# A helical minibinder on the loops of a cupin domain

The binder covers a surface made mostly of two loops on a cupin type-2 domain-containing protein from Pseudomonadota. One runs from a proline to a tryptophan, the other is rich in glycine, and both offer backbone for hydrogen bonding. Every structure and binding outcome here is a computational estimate, and none has been measured.

Target sequence: MENQHTKFCLSCSRDAEFKPDQGKRAWLTVRDLGLNKATNGRYEAWISRANAIGGGTGRHYHNYDFQIMYVIKGWLKIYHDGKGEVIMEAGDFAYHPKGHIHEIIEYSEDIELFEACSPAGRHAIDV

Starting binder, 92 residues: MTEKDKRELARLAAQQDRIDKRLLAQFKKLQKEIRKVMKALKKAGGGETRAALEKELAELKRRFKRVNDDYYRETQVVQRKAERVRARAAAQ

Backbone model:
């Protein structure tokens, strides 16, 4: 039986720091929520804000077991394979199954997103 | 972790802060240019004026991509060095 210790974590918005994404999408600033460290890589969650307009991801997918996305503020124009281009607005939720091809095409200047995935790593595979 | 290791990680963190600040300044300037062109495109009819604006926007987006790619490359150099220091310290 595998014995892995996970820990409680708390991230308070008043103490939040947003830093440019160190992957390939530096037009987003990212607030790490501490979940990766607390779960030793089982899960990751973060909040993103735009620091510049004009970005986009290109068509890509992930090999995650699960990925979710929730719009806190603003709007997001996103392509979903099988559905086409949609606008996600504040309060909207999407679940991306493994291998789901999608693309962020455009976003409002005030976009704020919550995202989570398993496993951690925020890895994307371009198509 | 040794004091030498702590100083090296501090130097690398300062280097990353400078890289972050340069990126944010570059994007702030570029975003102003992109906003101008996008506003002009909303007002443009067709023809040569619209085509010229579309060309200008495409050039701005290519510059946007170069700024982004340069940030990624510079950041990877710094972060790989930091990872090596941490790995060495963990082995002690």
């Amino acid at each position: 039986m595998e014995n892995q210790h996970t820990k409680f974590c708390l991230s308070c918005s008043r103490d939040a720091e947003f830093k440019p994404d160190q992957g390939k999408r530096a037009w987003l600033t990212v607030r790490d929520l501490g979940l990766n460290k607390a779960t030793n890589g089982r899960y990751e969650a973060w909040i993103s804000r735009a620091n510049a307009i004009g970005g986009g991801t290109g068509r890509h997918y992930h090999n995650y077991d699960f990925q979710i996305m929730y719009v806190i503020k603003g709007w997001l124009k996103i392509y979903h394979d099988g559905k086409g281009e949609v606008i996600m607005e504040a309060g909207d939720f999407a679940y991306h199954p493994k291998g789901h091809i999608h693309e962020i095409i455009e976003y409002s200047e005030d976009i704020e997103l919550f995202e989570a995935c398993s496993p951690a790593g925020r890895h994307a595979i371009d198509v | 972790m040794t004091e030498k290791d702590k100083r090296e990680l501090a130097r690398l963190a300062a280097q990353q802060d400078r890289i972050d600040k340069r990126l944010l300044a570059q994007f702030k300037k570029l975003q102003k240019e992109i906003r101008k062109v996008m506003k002009a495109l909303k007002k443009a009819g067709g023809g040569e004026t619209r085509a010229a604006l579309e060309k200008e926007l495409a050039e701005l987006k290519r510059r946007f991509k170069r700024v982004n790619d340069d940030y990624y490359r510079e950041t990877q150099v710094v972060q790989r060095k930091a990872e090596r220091v941490r790995a060495r310290a963990a082995a002690q």

Two binder helices lie across the target's loops, Pro20 to Trp27 and Asn51 to Gly55. Mutations always refer to the binder. Each variant is built on the running best, initially the starting design, and compared with it.

## Along the two helices

The first variant, p.Gln31Met with p.Gln79Ser, is predicted to bind far more weakly. In helix 1, Gln31 rests against target Ala52 and hydrogen-bonds to the Ile53 backbone, while Gln79 in helix 2 touches target Gln22. Methionine lacks the amide and serine has less reach, so either could be costly. The variant cannot be placed reliably on the target, leaving its contacts unknown.

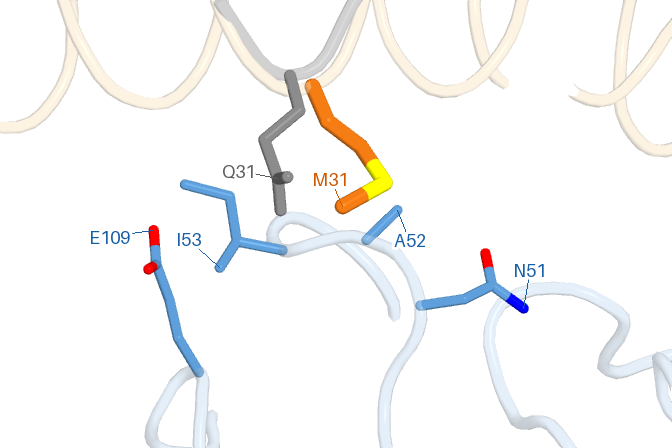
Binder p.Gln31Met, overlaid on the earlier pose, with the old side chain gray, the new one orange, and target Asn51, Ala52, Ile53 and Glu109 blue. Dashes in these pictures mark polar contacts in a single prediction; only those that persist from model to model count as bonds in the text.

With p.Lys55Ala, predicted binding is essentially unchanged. Neither lysine nor alanine at this helix 2 position keeps up any contact with the target, which probably explains why the charge is dispensable.

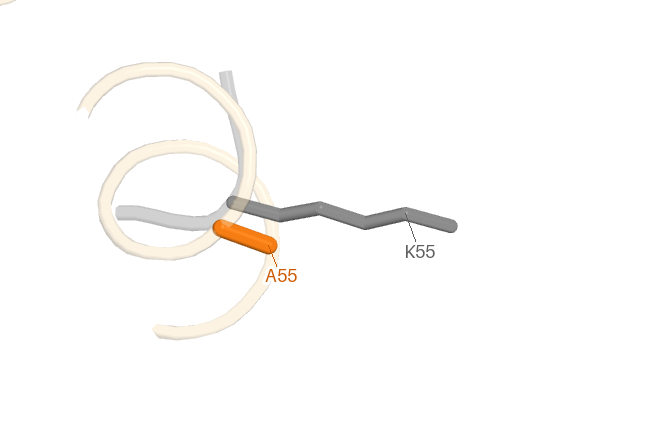
Binder p.Lys55Ala, with no target residue near enough to draw.

The mutation p.Gln76Thr is predicted to destabilize the complex. Gln76, on helix 2, hydrogen-bonds to the backbone of target Gln22, whereas threonine makes no lasting contact. Although also polar, it is presumably too short to span the gap.

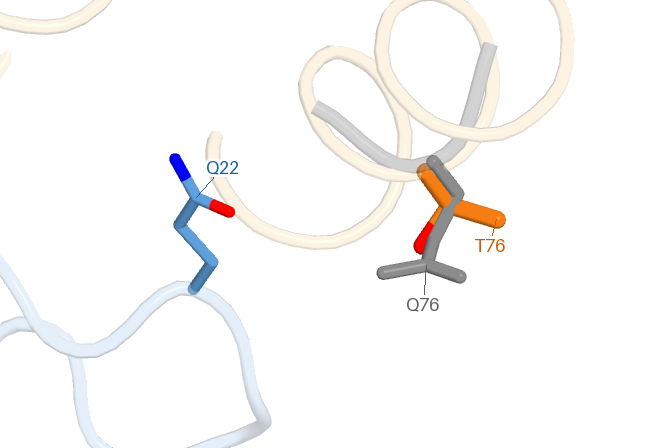
Binder p.Gln76Thr beside target Gln22.

A variant carrying p.Phe27Met is far inferior by the score. Phe27 projects from helix 1 onto target Ala26, Trp27 and Ala52, bridging the loops. With methionine, no trustworthy binding mode emerges. Both side chains are hydrophobic, so I suspect the flat, rigid ring supplies a fit that a flexible chain cannot.

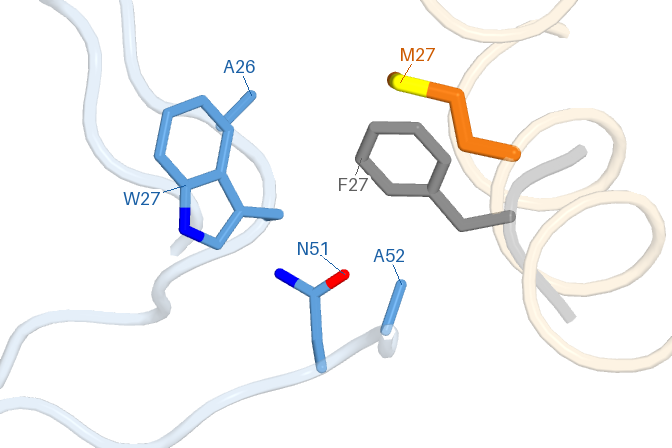
Binder p.Phe27Met, overlaid on the earlier pose, near target Ala26, Trp27, Asn51 and Ala52.

## Helix 1 across the loops

Together, p.Leu23Val and p.Gln31Asp are predicted to bind more tightly, and this variant becomes the running best. Leu23 touches target Pro20 and Ala26, but the smaller valine reaches only Pro20. Asp31 retains the glutamine's contact with target Ala52 and a hydrogen bond to the Ile53 backbone, where a carboxylate can accept from a backbone NH. Elsewhere, binder Phe27, Ile34 and Phe64 lose touch with target Ala52, Ile53 and Gly55, respectively. These contacts do not explain the gain, and neither mutation can be credited alone.

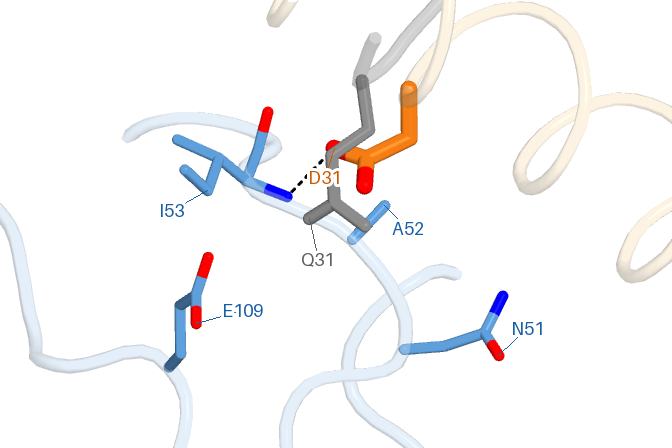
Binder p.Gln31Asp among target Asn51, Ala52, Ile53 and Glu109.

Next, p.Arg35Met is about level by the score and is not kept. Arg35 lies against target Ile53 and forms a salt bridge with Glu109; methionine preserves only the Ile53 contact. Binder Leu24 and Lys28 gain contacts with target Thr29 and Asn51, and Asp31 bonds to the Gly54 backbone, while Phe64 leaves Gly54. Either the salt bridge contributes little or these adjustments offset its loss.

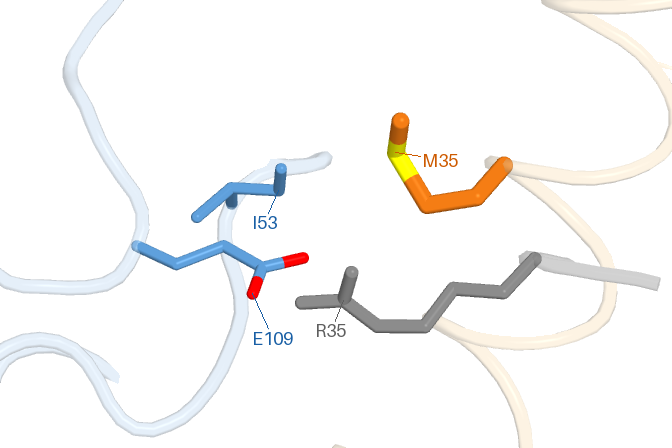
Binder p.Arg35Met beside target Ile53 and Glu109.

Predicted binding also holds steady with p.Phe27Tyr, so phenylalanine stays. Tyrosine keeps the ring's contacts with target Ala26 and Trp27 and adds Asn51 and Ala52. Binder Phe64 picks up target Ile53 and Gly55, while Leu24 loses Asn51. The site apparently accommodates a hydroxyl on the ring without rewarding it.

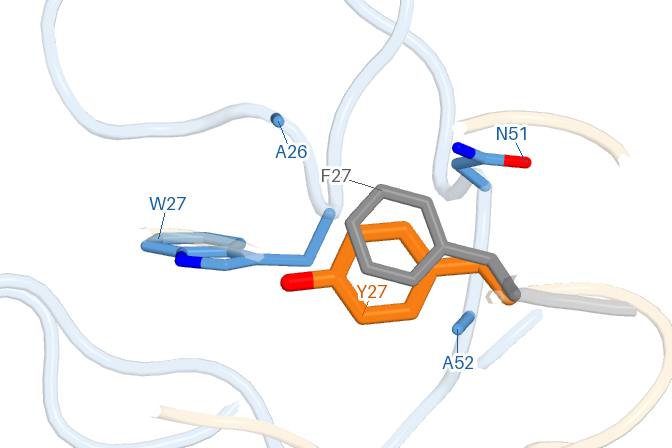
Binder p.Phe27Tyr with target Ala26, Trp27, Asn51 and Ala52.

## Helix 2 and its neighbours on helix 1

Combining p.Phe27Gln with p.Phe64Ser is predicted to destabilize the complex. Both original rings meet target Trp27, with Phe27 also covering Ala26, and Phe64, from helix 2, covering Ala52 and Gly54. Gln27 only grazes target Trp27, Asn51 and Ala52, and Ser64 scarcely reaches Trp27. Binder Asn68 now rests against target Ala26 but loses its hydrogen bonds to the Lys24 and Ala26 backbone. Removing so much nonpolar surface may loosen the neighbouring polar contacts too.

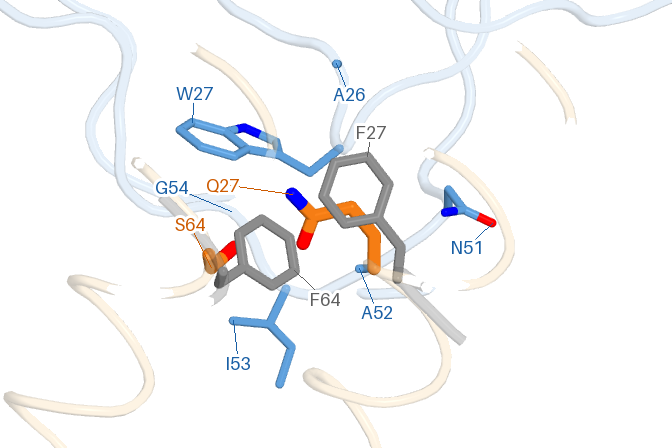
Binder p.Phe27Gln and p.Phe64Ser facing target Ala26, Trp27 and Asn51 through Gly54.

The pair p.Asp31Gln and p.Tyr71Phe leaves predicted binding much as it was and is not carried forward. Gln31 matches the aspartate's contact with target Ala52 and its bond to the Ile53 backbone. Phe71, like the tyrosine, lies against target Pro20 and Ala26. Binder Leu24 and Lys28 gain target Thr29 and Asn51, while Arg35 loses Ile53. Unless opposing effects cancel, neither the charge at 31 nor the hydroxyl at 71 matters much.

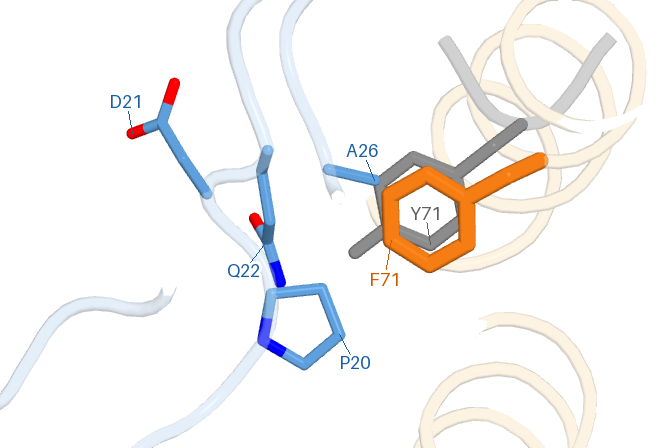
Binder p.Tyr71Phe near target Pro20, Asp21, Gln22 and Ala26.

A variant with p.Tyr72Glu and p.Gln79Asn is inferior by the score. Tyr72 spreads over target Gly23 and Lys24, whereas glutamate touches only Lys24, with no salt bridge despite the opposite charges. Asn79 replaces the glutamine's packing against target Gln22 with a hydrogen bond, and binder Leu24 gains target Thr29. Losing the ring's cover over the glycine is a plausible cost, though the two mutations cannot be separated.

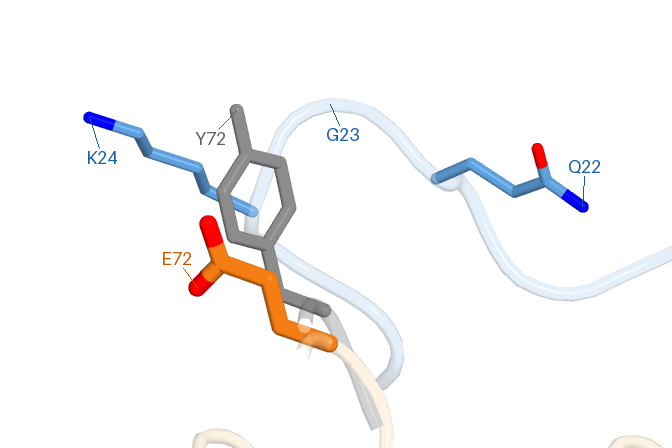
Binder p.Tyr72Glu beside target Gln22, Gly23 and Lys24.

With p.Phe64Ser and p.Asn68Gln, the binder is predicted to bind far more weakly. Phe64 normally covers target Trp27, Ala52 and Gly54, while Asn68, one turn along, touches Trp27 and hydrogen-bonds to the Lys24 and Ala26 backbone. The variant has no dependable docked structure. Glutamine's extra methylene could misplace the amide just as serine removes the adjacent ring, but that is conjecture.

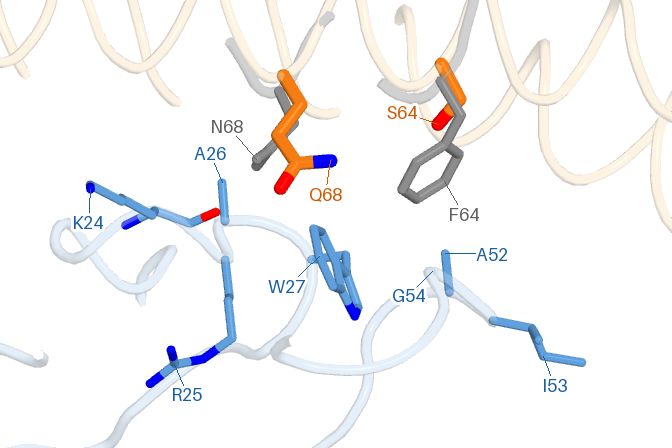
Binder p.Asn68Gln and p.Phe64Ser, overlaid on the earlier pose, near target Lys24 through Trp27 and Ala52 through Gly54.

On its own, p.Phe64Asn is predicted to destabilize the complex. Asparagine exchanges the ring's contacts with target Trp27, Ala52 and Gly54 for a hydrogen bond to the Ile53 backbone. Binder Phe27 and Ile34 regain target Ala52 and Ile53, while Leu24 loses Asn51. The new bond seems a poor trade for a nonpolar face spanning both loops.

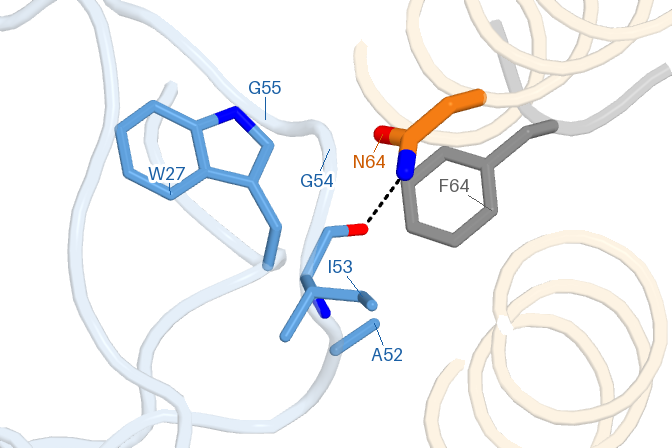
Binder p.Phe64Asn with target Trp27 and Ala52 through Gly55.

## Around target Pro20 and Trp27

The mutation p.Asp20Tyr is superior by the score and joins Val23 and Asp31 in the running best. Asp20, on helix 1, touches only target Pro20. Tyrosine lies against both Pro20 and Ala26 and hydrogen-bonds to Asn51, so its nonpolar ring and polar tip probably help by engaging both loops at once. Binder Val23 and Leu24 give up target Pro20, and Leu24 also leaves Asn51. Further along, Phe27 and Ile34 recover target Ala52 and Ile53, and Asp31 adds a bond to the Gly54 backbone.

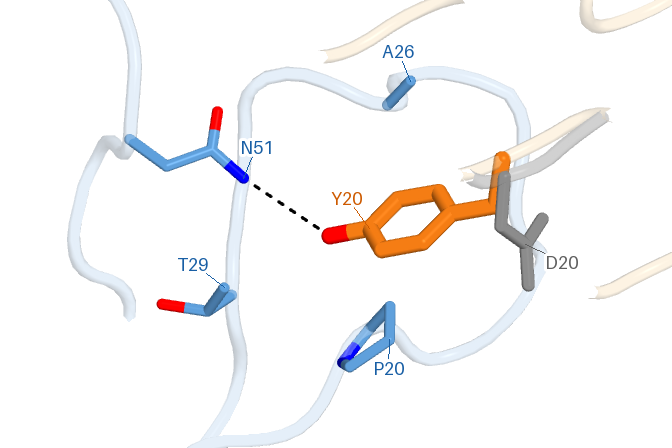
Binder p.Asp20Tyr, with the old binder overlaid on the new pose, among target Pro20, Ala26, Thr29 and Asn51.

Introducing p.Phe27Val is predicted to destabilize the complex severely. Where phenylalanine sits against target Ala26, Trp27 and Ala52, valine merely brushes Ala26, Asn51 and Ala52. Binder Asp31 loses its packing against target Ile53 and its Gly54 bond, and binder Lys61 loses a salt bridge to target Glu106. Binder Asn68 and Tyr71 find new contacts with target Arg25 and the Asp21 backbone, but binder Asp69 comes close to the like-charged target Asp126. The short, branched side chain likely underfills the site and lets the interface shift.

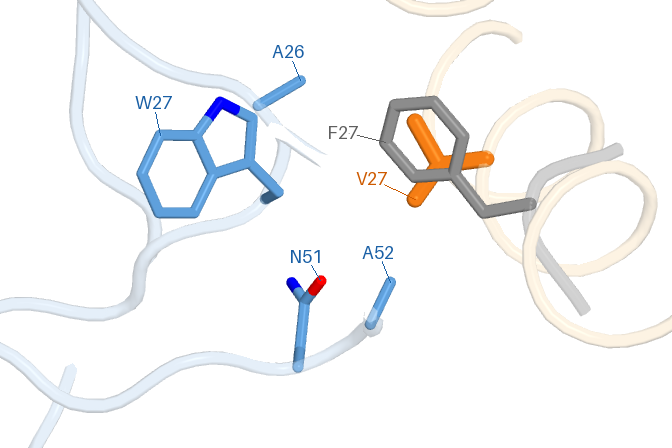
Binder p.Phe27Val near target Ala26, Trp27, Asn51 and Ala52.

Pairing p.Tyr20Asp with p.Phe64Ser gives a variant predicted to bind more weakly. Asp20 keeps target Pro20 but gives up Ala26 and the Asn51 hydrogen bond. Ser64 only skims target Ile53, where phenylalanine covers Trp27, Ala52, Gly54 and Gly55. Binder Val23, Leu24 and Tyr71 gain target Pro20, but the Asp31 bond to Gly54, the Lys61 salt bridge and the Tyr72 contact with Gly23 disappear. Given the single mutations at these positions, both changes probably contribute.

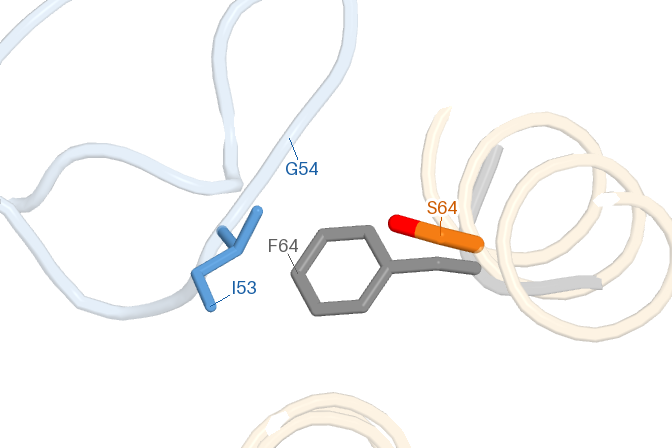
Binder p.Phe64Ser, with the old binder overlaid on the new pose, beside target Ile53 and Gly54.

The combination of p.Gln16Leu and p.Phe64Trp is inferior by the score. Gln16, on helix 1, makes only glancing contact with target Gln22, and leucine sustains none. Trp64 retains target Trp27, Ala52 and Gly55, loses Gly54, and hydrogen-bonds to the Gly56 backbone. Around it, binder Phe27 loses target Ala52, Ile34 moves from Ile53 to Gly54, Leu24 regains Asn51, and Lys61 trades its salt bridge for a bond to the Gly55 backbone. The larger ring may disturb the fit, although an effect of Leu16 cannot be excluded.

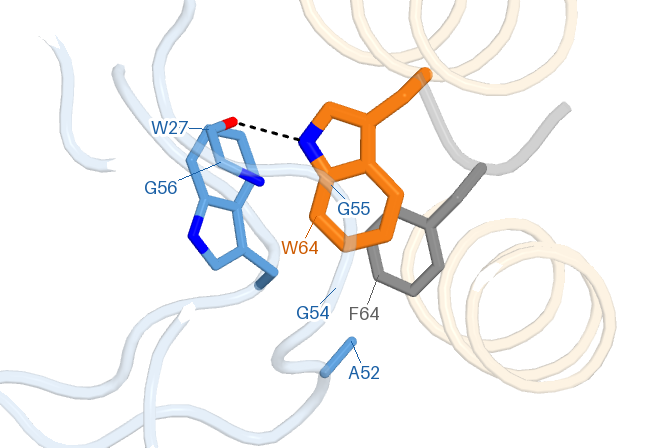
Binder p.Phe64Trp with target Trp27, Ala52, Gly54, Gly55 and Gly56.

## The assembled interface

The best design overall carries p.Asp20Tyr, p.Leu23Val and p.Gln31Asp. It is predicted to bind far more tightly than the starting design, and its interface is modelled with confidence.

Final binder: MTEKDKRELARLAAQQDRIYKRVLAQFKKLDKEIRKVMKALKKAGGGETRAALEKELAELKRRFKRVNDDYYRETQVVQRKAERVRARAAAQ

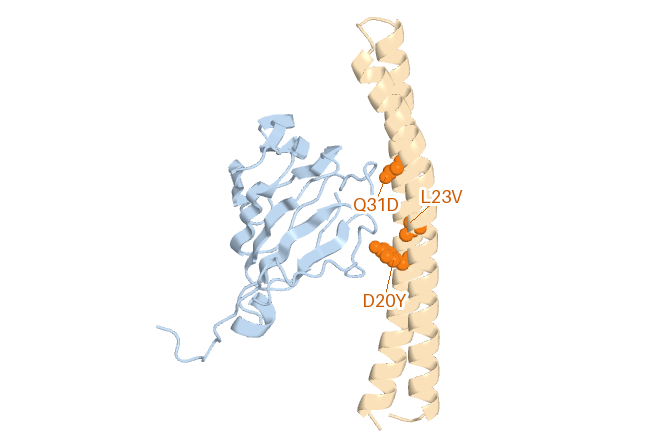
The final complex, with the target pale blue, the binder pale orange, and side chains that differ from the start shown as orange spheres.

## What this target wants from a binder

The predictions favor aromatic side chains that bridge the two loops. Binder position 27 suits phenylalanine or tyrosine against target Ala26, Trp27 and Ala52. Position 64 does best with phenylalanine, between target Trp27 and the glycine-rich loop. At position 20, tyrosine is preferred to aspartate, covering target Pro20 and Ala26 while bonding to Asn51. Rings at 71 and 72 also cover the first loop, though they are tested only in pairs of mutations.

Around these, the models favor polar groups that reach the target's backbone: aspartate or glutamine at binder position 31, glutamine over threonine at 76 and, more tentatively, asparagine at 68. Charge looks less important, since binder Arg35 and Lys55 can each be replaced with little predicted effect.

The changes to avoid, by these predictions, are nonaromatic residues at 27 and small polar ones at 64, even when they offer a new hydrogen bond. Enlarging 64 to tryptophan also finds no support in the one pairing tried.